Biochemist: An isoleucine near the start of the target chain sits amid several binder side chains. The target is a GNAT family acetyltransferase from Anaerococcus, and the binder is a 67-residue minibinder.

Target: MRKAGIKDIKKIEKIIDKAKKSLKKDGIDQWQIESMNEKFLLGQIETGKAYVFGNEEEILAYCFLSDEKEEAYKVWEGDFEGKNPLTIHTFAVDTAATQRGIATKFFIAIIRHAEKNSFDALRIDTHEDNFKMRGLINKLGFRKIGQIFIDEEGVKKPRICYERLL

Starting binder: GEEEKKALREEIIAILKEAIEKMKGEDTEDAKLAKMALRLAEAGKGSESFLKQLREEARKIRDRANQ

Structure prediction before any mutation:
């Protein structure tokens, strides 16, 4: 995996747009807001904390890795075990690449990155009906923490939060 | 720090303005990338590591525009 640059923006947008369509088709109310756009993705890239995964010829996945405090996670502060966590945001795989194990490979690369940078836990949240993502998270050894609420354009929406110790 | 980021942004802006002038009227991928990079540098945001990456891209765009 490598840091995302501005040259990657069109391919990242395509991955995110496909993911939005797939979520909508599955009836999952995640990422269906207008503010999740090019400006938002460039904002993540500008932090230097956005990453892409694939090979030299293809970008196949995207995420944003934050070491910032997560306001939405405060309700479970006493239930987290990690003291120096890294939170995975905007995790998406090109839907054309789903049969190549790319999601699992990218998560493994994120785990190794977090270990190398002295983080002691990974955190992620997803929609309760996103059974593909929840299945992968569980398979990779994350522990369910509990329900959180995130603000999407002024509407509080439920997600399930997970933590994996490293 | 902030002084280093300001210097990076100023260098990036200068490089990109030169390149964009040489590419005026073009609708190439380099022209689009240069305009996006200029907008980002002028916005005054971005980490130092991102700005170093952006400077490298700006230099590549300028070099290609000079060919």
């Amino acid at each position: 995996m490598r840091k995302a640059g501005i040259k990657d923006i069109k391919k990242i947008e395509k991955i995110i747009d496909k993911a939005k369509k797939s979520l909508k088709k599955d009836g999952i109310d995640q990422w269906q807001i207008e503010s999740m756009n090019e400006k938002f993705l460039l904002g993540q890239i500008e932090t230097g904390k956005a990453y892409v995964f694939g090979n030299e010829e293809e970008i196949l996945a995207y995420c944003f890795l934050s070491d910032e405090k997560e306001e939405a996670y405060k309700v479970w502060e006493g239930d987290f075990e990690g003291k120096n966590p890294l939170t995975i945001h905007t995790f998406a795989v090109d839907t054309a690449a789903t049969q190549r194990g790319i999601a699992t490979k990218f998560f493994i690369a994120i785990i190794r990155h977090a270990e190398k940078n002295s983080f002691d836990a990974l955190r992620i949240d997803t929609h309760e009906d996103n059974f593909k993502m929840r299945g992968l998270i569980n398979k990779l050894g994350f522990r369910k923490i509990g329900q959180i609420f995130i603000d999407e354009e002024g509407v509080k929406k439920p997600r399930i939060c997970y933590e994996r110790l490293l | 720090g902030e002084e280093e980021k300001k210097a990076l942004r100023e260098e990036i802006i200068a490089i990109l303005k030169e390149a964009i002038e040489k590419m005026k009227g073009e609708d190439t991928e380099d022209a689009k990338l240069a305009k996006m990079a200029l907008r980002l540098a002028e916005a005054g945001k971005g980490s130092e590591s991102f700005l170093k990456q952006l400077r490298e891209e700006a230099r590549k765009i300028r070099d290609r525009a000079n060919q």

What surrounds that isoleucine?

Structural biologist: That is target I6, contacted by binder L33, F50 and L54. With I9, L42 and I45 it forms a hydrophobic patch, bordered by K3, K7 and K10. Binder S47 hydrogen-bonds to the backbone of target E46 and T47. All structures and binding effects here are computed, not measured, and may be mistaken.

Biochemist: Each variant is compared with the baseline, the best design so far. Binder S49, in helix 3, grazes target K3 and G48. What does S49W do?

Structural biologist: Predicted affinity decreases. The variant has no reliable docked arrangement, so the contacts offer no explanation.

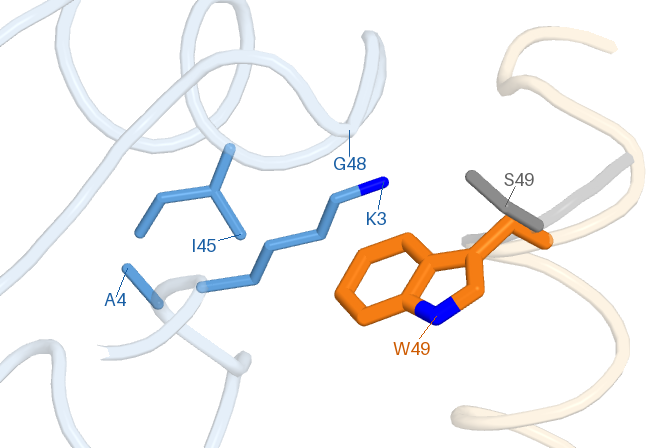
S49W near target K3, A4, I45 and G48, with the old side chain gray, the new one orange and target residues blue. These views use one predicted model apiece and draw its polar contacts as dashes; the text goes by what most predictions agree on, which may be fewer bonds.

Biochemist: Also in helix 3, F50 rests against target I6, I45 and E46, while Q53 skims K3, A4 and G5. What about F50V with Q53K?

Structural biologist: The pair is predicted to weaken binding, and its placement is uncertain. Valine may underfill the patch, or lysine may repel the target's lysines; the effects cannot be separated.

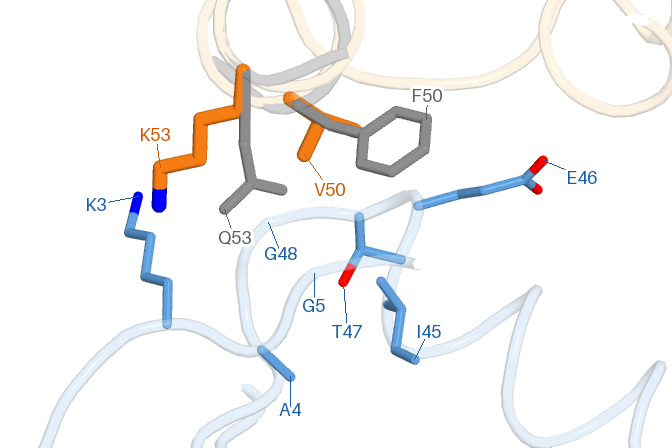
F50V and Q53K, overlaid on the baseline pose, near target K3, G5, I45 and E46.

Biochemist: And F50D alone, in place of that ring?

Structural biologist: Predicted affinity falls, with no dependable pose. Aspartate would put a charge against two isoleucines and near target E46, probably a poor exchange.

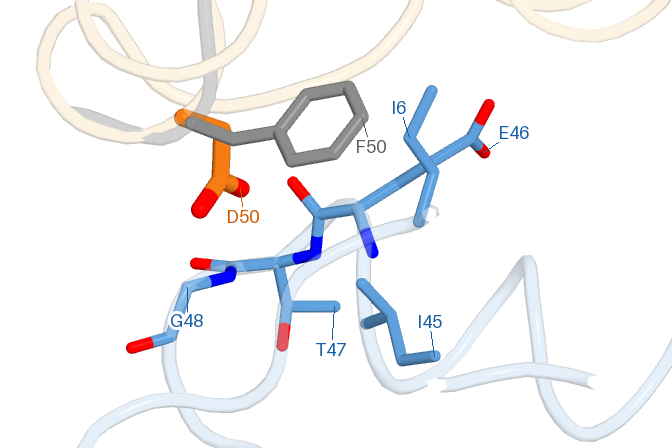
F50D, overlaid on the baseline pose, near target I6, I45 and E46.

Biochemist: F50H keeps an aromatic ring there. How does it fare?

Structural biologist: It is predicted to weaken binding, and the docking is unclear. Histidine is smaller and more polar, suggesting that hydrophobic bulk matters more than simply having a ring.

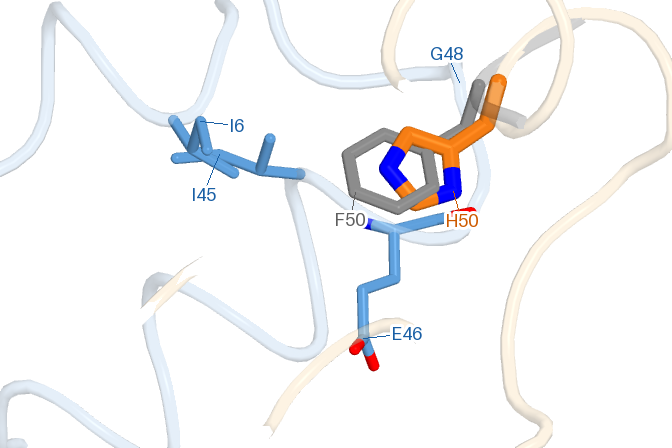
F50H, overlaid on the baseline pose, near target I6, I45 and E46.

Biochemist: Farther along helix 3, E57 forms a salt bridge with target K7. What happens with E57T?

Structural biologist: Predicted affinity decreases, and no clear complex emerges. Removing negative charge beside the lysine may be the cost.

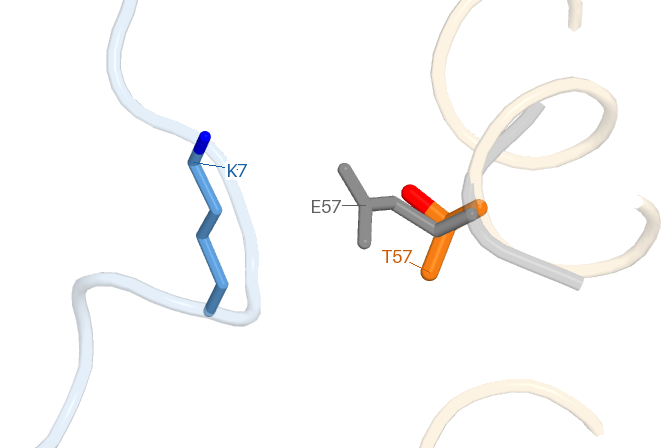
E57T beside target K7.

Biochemist: G46, in the binder's loop, lightly touches target E46. What about G46M?

Structural biologist: Binding is predicted to weaken, without a trustworthy pose. Glycine allows unusual backbone angles, which might help neighboring S47 make its hydrogen bonds.

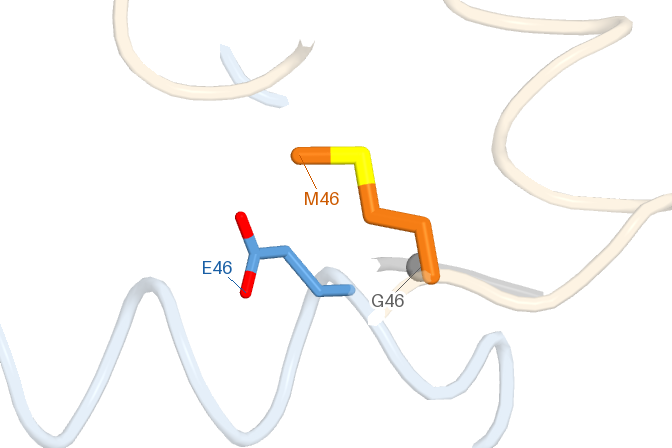
G46M, overlaid on the baseline pose, beside target E46.

Biochemist: Suppose S49K and E57V come together, replacing the serine near target K3 and G48 and the glutamate paired with K7.

Structural biologist: Predicted affinity drops, and the binder's position is unresolved. Both edits make it more positive opposite target lysines, a plausible penalty, though neither is isolated.

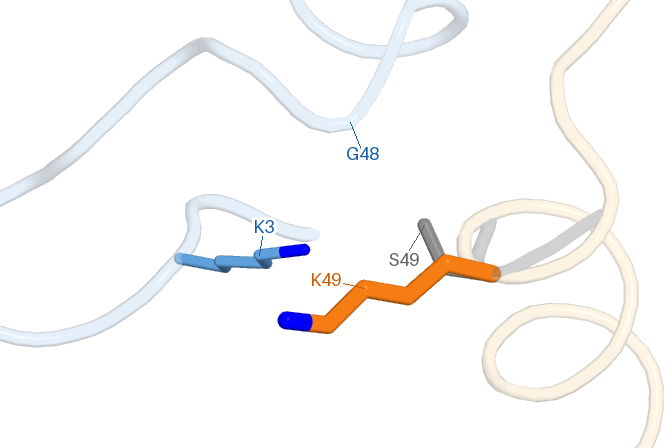
S49K, overlaid on the baseline pose, near target K3 and G48.

Biochemist: Binder K32, in helix 2, lies close to the like charge of target K10. What does K32Y give?

Structural biologist: A decrease in predicted affinity, with no settled pose. Removing an apparent repulsion is not enough, and the contacts do not say why.

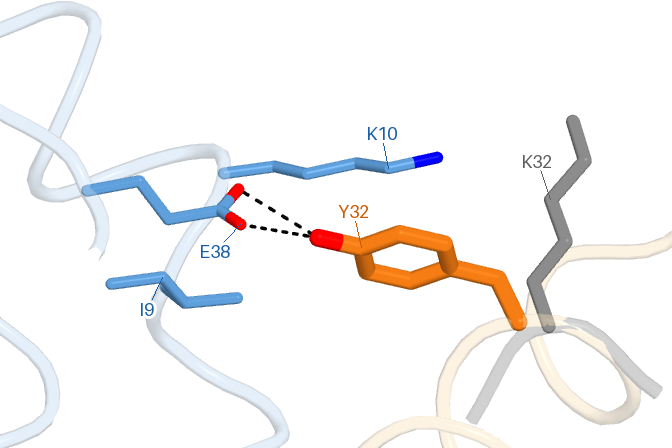
K32Y near target I9, K10 and E38.

Biochemist: How about E57D, shortening the acid that pairs with target K7?

Structural biologist: Predicted affinity increases, and this becomes the baseline. D57 only brushes target I6, and the salt bridge is gone. Since threonine and valine both appear in poorer variants, negative charge near K7 may matter more than a direct bridge. The advantage of the shorter chain is unexplained.

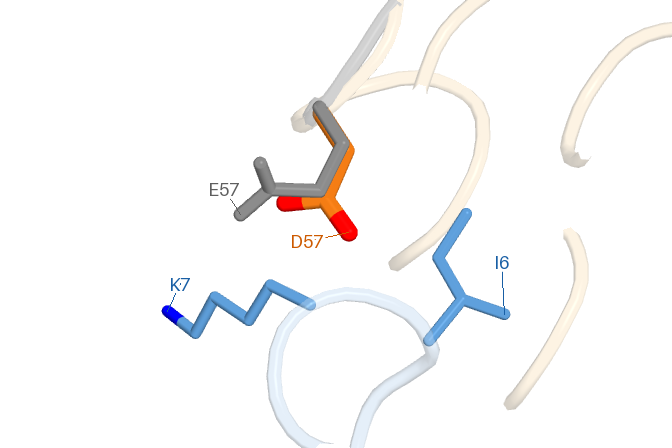
E57D near target I6 and K7.

Biochemist: On that baseline, what does F50E do to the position touching target I6, I45 and E46?

Structural biologist: It is predicted to weaken binding greatly, leaving no credible pose. As with aspartate, burying an acid against hydrophobic residues is probably costly.

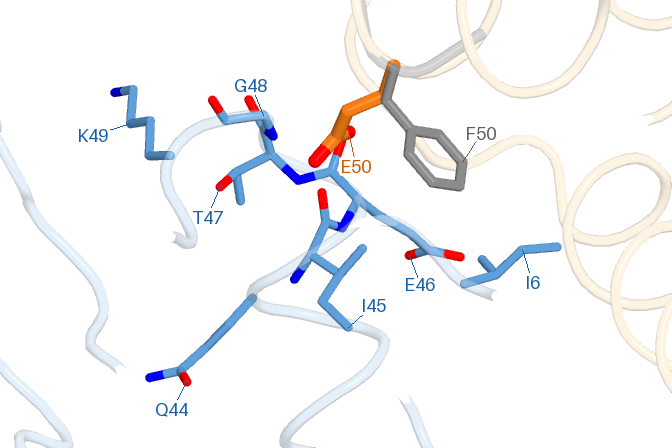
F50E, overlaid on the baseline pose, near target I6, I45 and E46.

Biochemist: S49 still grazes target K3 and G48, and Q53 now has no consistent contact. What about S49W with Q53D?

Structural biologist: Together they are predicted to strengthen binding, and both join the baseline. W49 lies against K3 and G48, while D53 lightly meets G5 and K7. The ring may cover the lysine's hydrocarbon stem while the acid complements nearby positive charge. S49W alone lowers predicted affinity in the starting design, so any benefit from it seems to depend on D53, D57 or both.

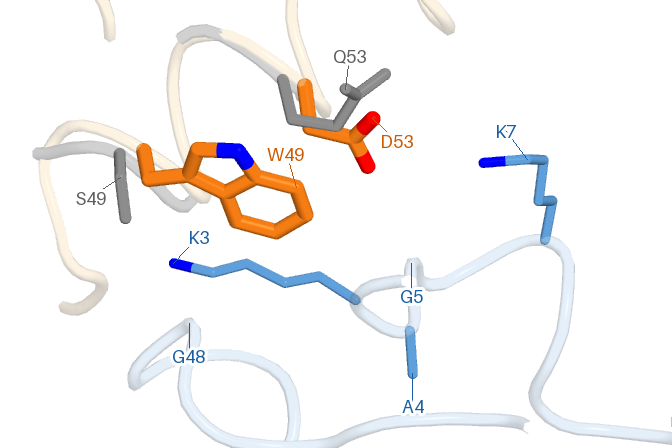
S49W and Q53D near target K3, G5, K7 and G48.

Biochemist: A37, in helix 2, just reaches target I6. What follows from A37D?

Structural biologist: Predicted affinity decreases sharply, and the pose is undetermined. An acid here would face the hydrophobic patch, probably shedding water with no charged partner to compensate.

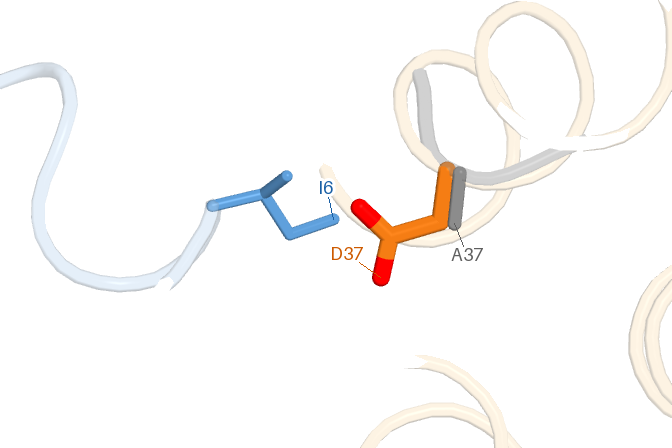
A37D, overlaid on the baseline pose, beside target I6.

Biochemist: Its neighbor M36 lies against target I9 and L42. And M36G?

Structural biologist: Binding is predicted to weaken substantially, with no reliable complex. Glycine removes the side chain covering those residues and may also destabilize the helix.

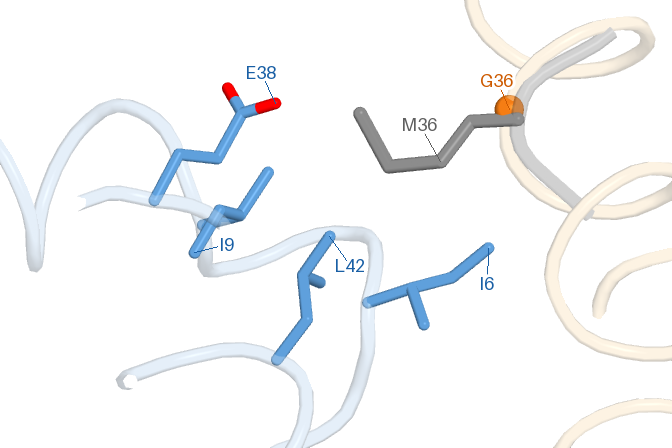
M36G, overlaid on the baseline pose, near target I6, I9, E38 and L42.

Biochemist: L33, on the same helix, contacts target I6 and K7. How does L33Y compare?

Structural biologist: Predicted affinity falls steeply, and the docking is uncertain. The larger, rigid ring may not fit the space leucine occupies.

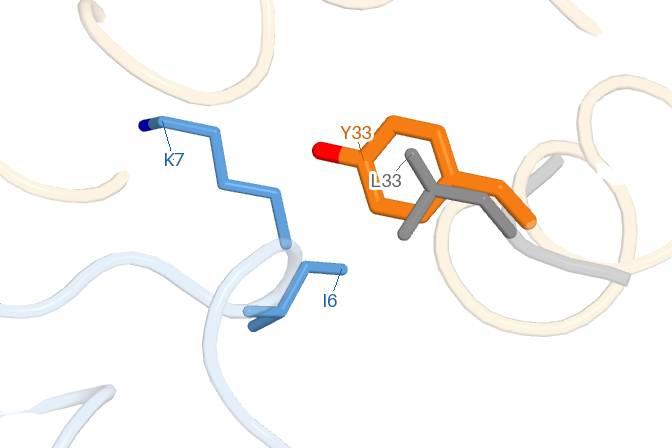
L33Y near target I6 and K7.

Biochemist: What if F50E is combined with L54M? Both original residues touch target I6, and F50 also reaches I45 and E46.

Structural biologist: The combination is predicted to weaken binding greatly, with no convincing pose. F50E already carries a large penalty alone, so this says little about methionine.

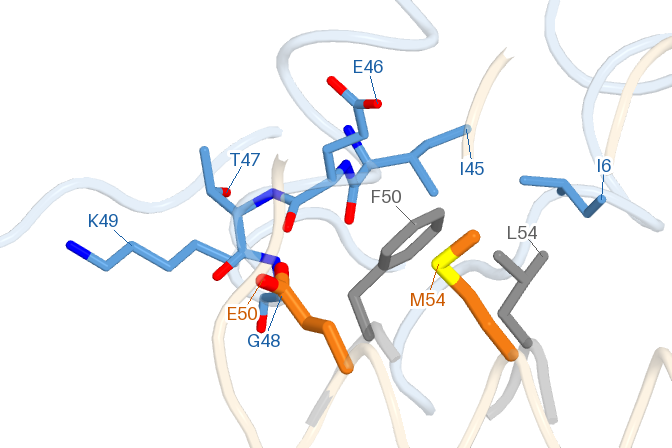
F50E and L54M, overlaid on the baseline pose, near target I6, I45 and E46.

Biochemist: And L54M with A37V, where leucine presses on target I6 and alanine only grazes it?

Structural biologist: Predicted affinity decreases. V37 now packs against I6, while M54 hardly reaches it. Binder M36 and L40 also gain contact with I6, and W49 with target A4. Added contacts need not mean a better fit; losing the leucine's packing may outweigh them, but neither edit is isolated.

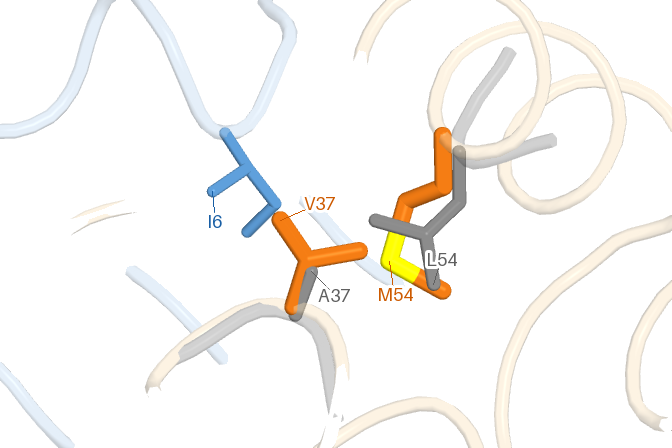
A37V and L54M around target I6.

Biochemist: What does M36I do, replacing the methionine against target I9 and L42?

Structural biologist: Predicted affinity increases greatly, making this the baseline. I36 keeps L42 but gives up I9, and binder D53 gains a salt bridge with target K7. A compact, less flexible hydrophobic side chain may seat the binder better, whereas glycine offers nothing to pack.

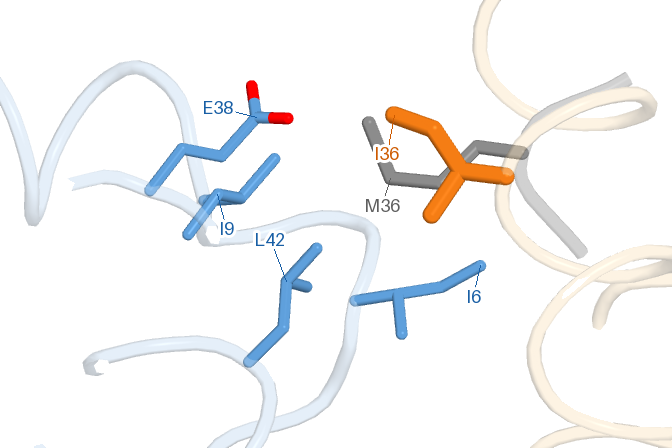
M36I near target I6, I9, E38 and L42.

Biochemist: L33 contacts target I6 and K7, and D57 lightly touches both. What about L33M with D57E?

Structural biologist: They are predicted to weaken binding markedly. M33 retains only I6, E57 lies against I6 and K7, and W49 gains target A4. Binder I36 loses L42, F50 loses I6, and K32 moves away from K10. The binder seems to shift at the expense of central packing, though either edit could be responsible.

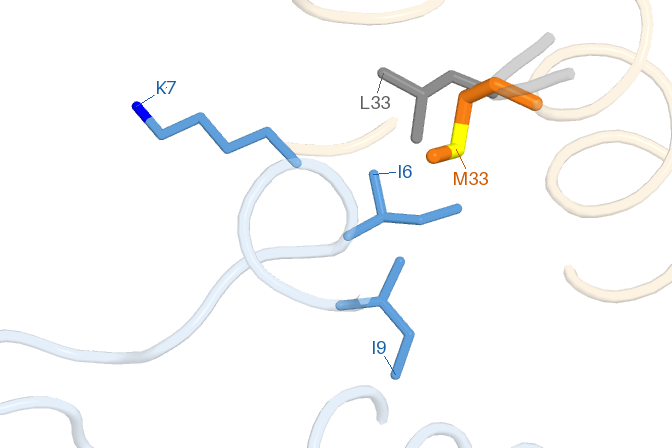
L33M near target I6, K7 and I9.

Biochemist: And I36R with D57E, changing the isoleucine on target L42 and the aspartate near I6 and K7?

Structural biologist: Predicted affinity drops sharply. R36 contacts I6, I9 and L42 and forms a salt bridge with E38, but approaches the positive K10. E57 touches and bridges to K7, and binder L40 gains I6. Meanwhile L33 loses K7, F50 loses I6, and K32 leaves K10. The new salt bridges apparently cannot offset the disturbed packing, though the blame cannot be assigned to one edit.

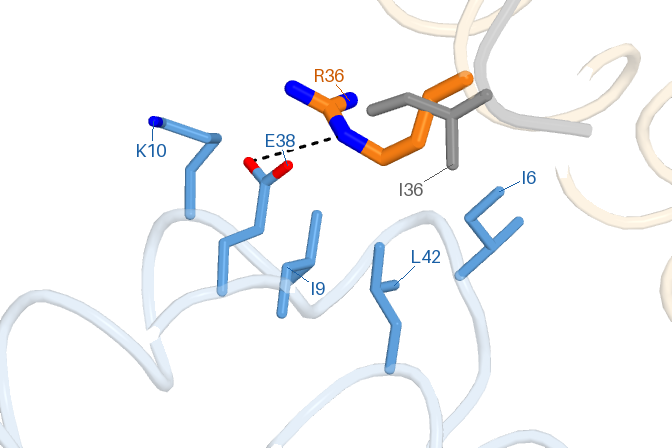
I36R near target I6, I9, K10, E38 and L42.

Biochemist: Which design comes out best overall?

Structural biologist: The one carrying M36I, S49W, Q53D and E57D. Its interface is confidently modelled, and its predicted affinity is far above that of the start.

Final binder: GEEEKKALREEIIAILKEAIEKMKGEDTEDAKLAKIALRLAEAGKGSEWFLKDLREDARKIRDRANQ

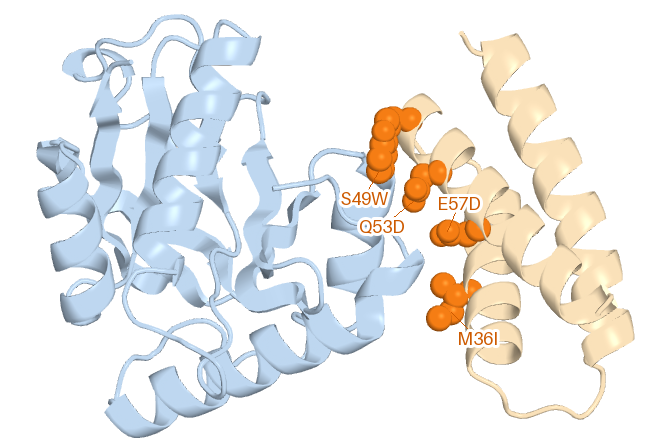
The final complex, with the target pale blue, the binder pale orange and side chains that differ from the start as orange spheres.

Biochemist: So what does this target want from a binder?

Structural biologist: The predictions favor a closely fitted hydrophobic center: F50 against target I6, I45 and E46, leucines at 33 and 54 against I6, and isoleucine at 36 against L42, with a small alanine at 37. In the binder's loop, they favor keeping G46 beside the hydrogen-bonding S47. At the rim, they favor aspartates at 53 and 57 near target K7 and, in that setting, tryptophan at 49 against K3 and G48.

They disfavor acids at 37 or 50, smaller or more polar replacements for F50, glycine at 36, and tyrosine at 32 or 33. Variants that make helix 3 more positive also fare worse, as do those that gain edge contacts while pulling F50 off target I6.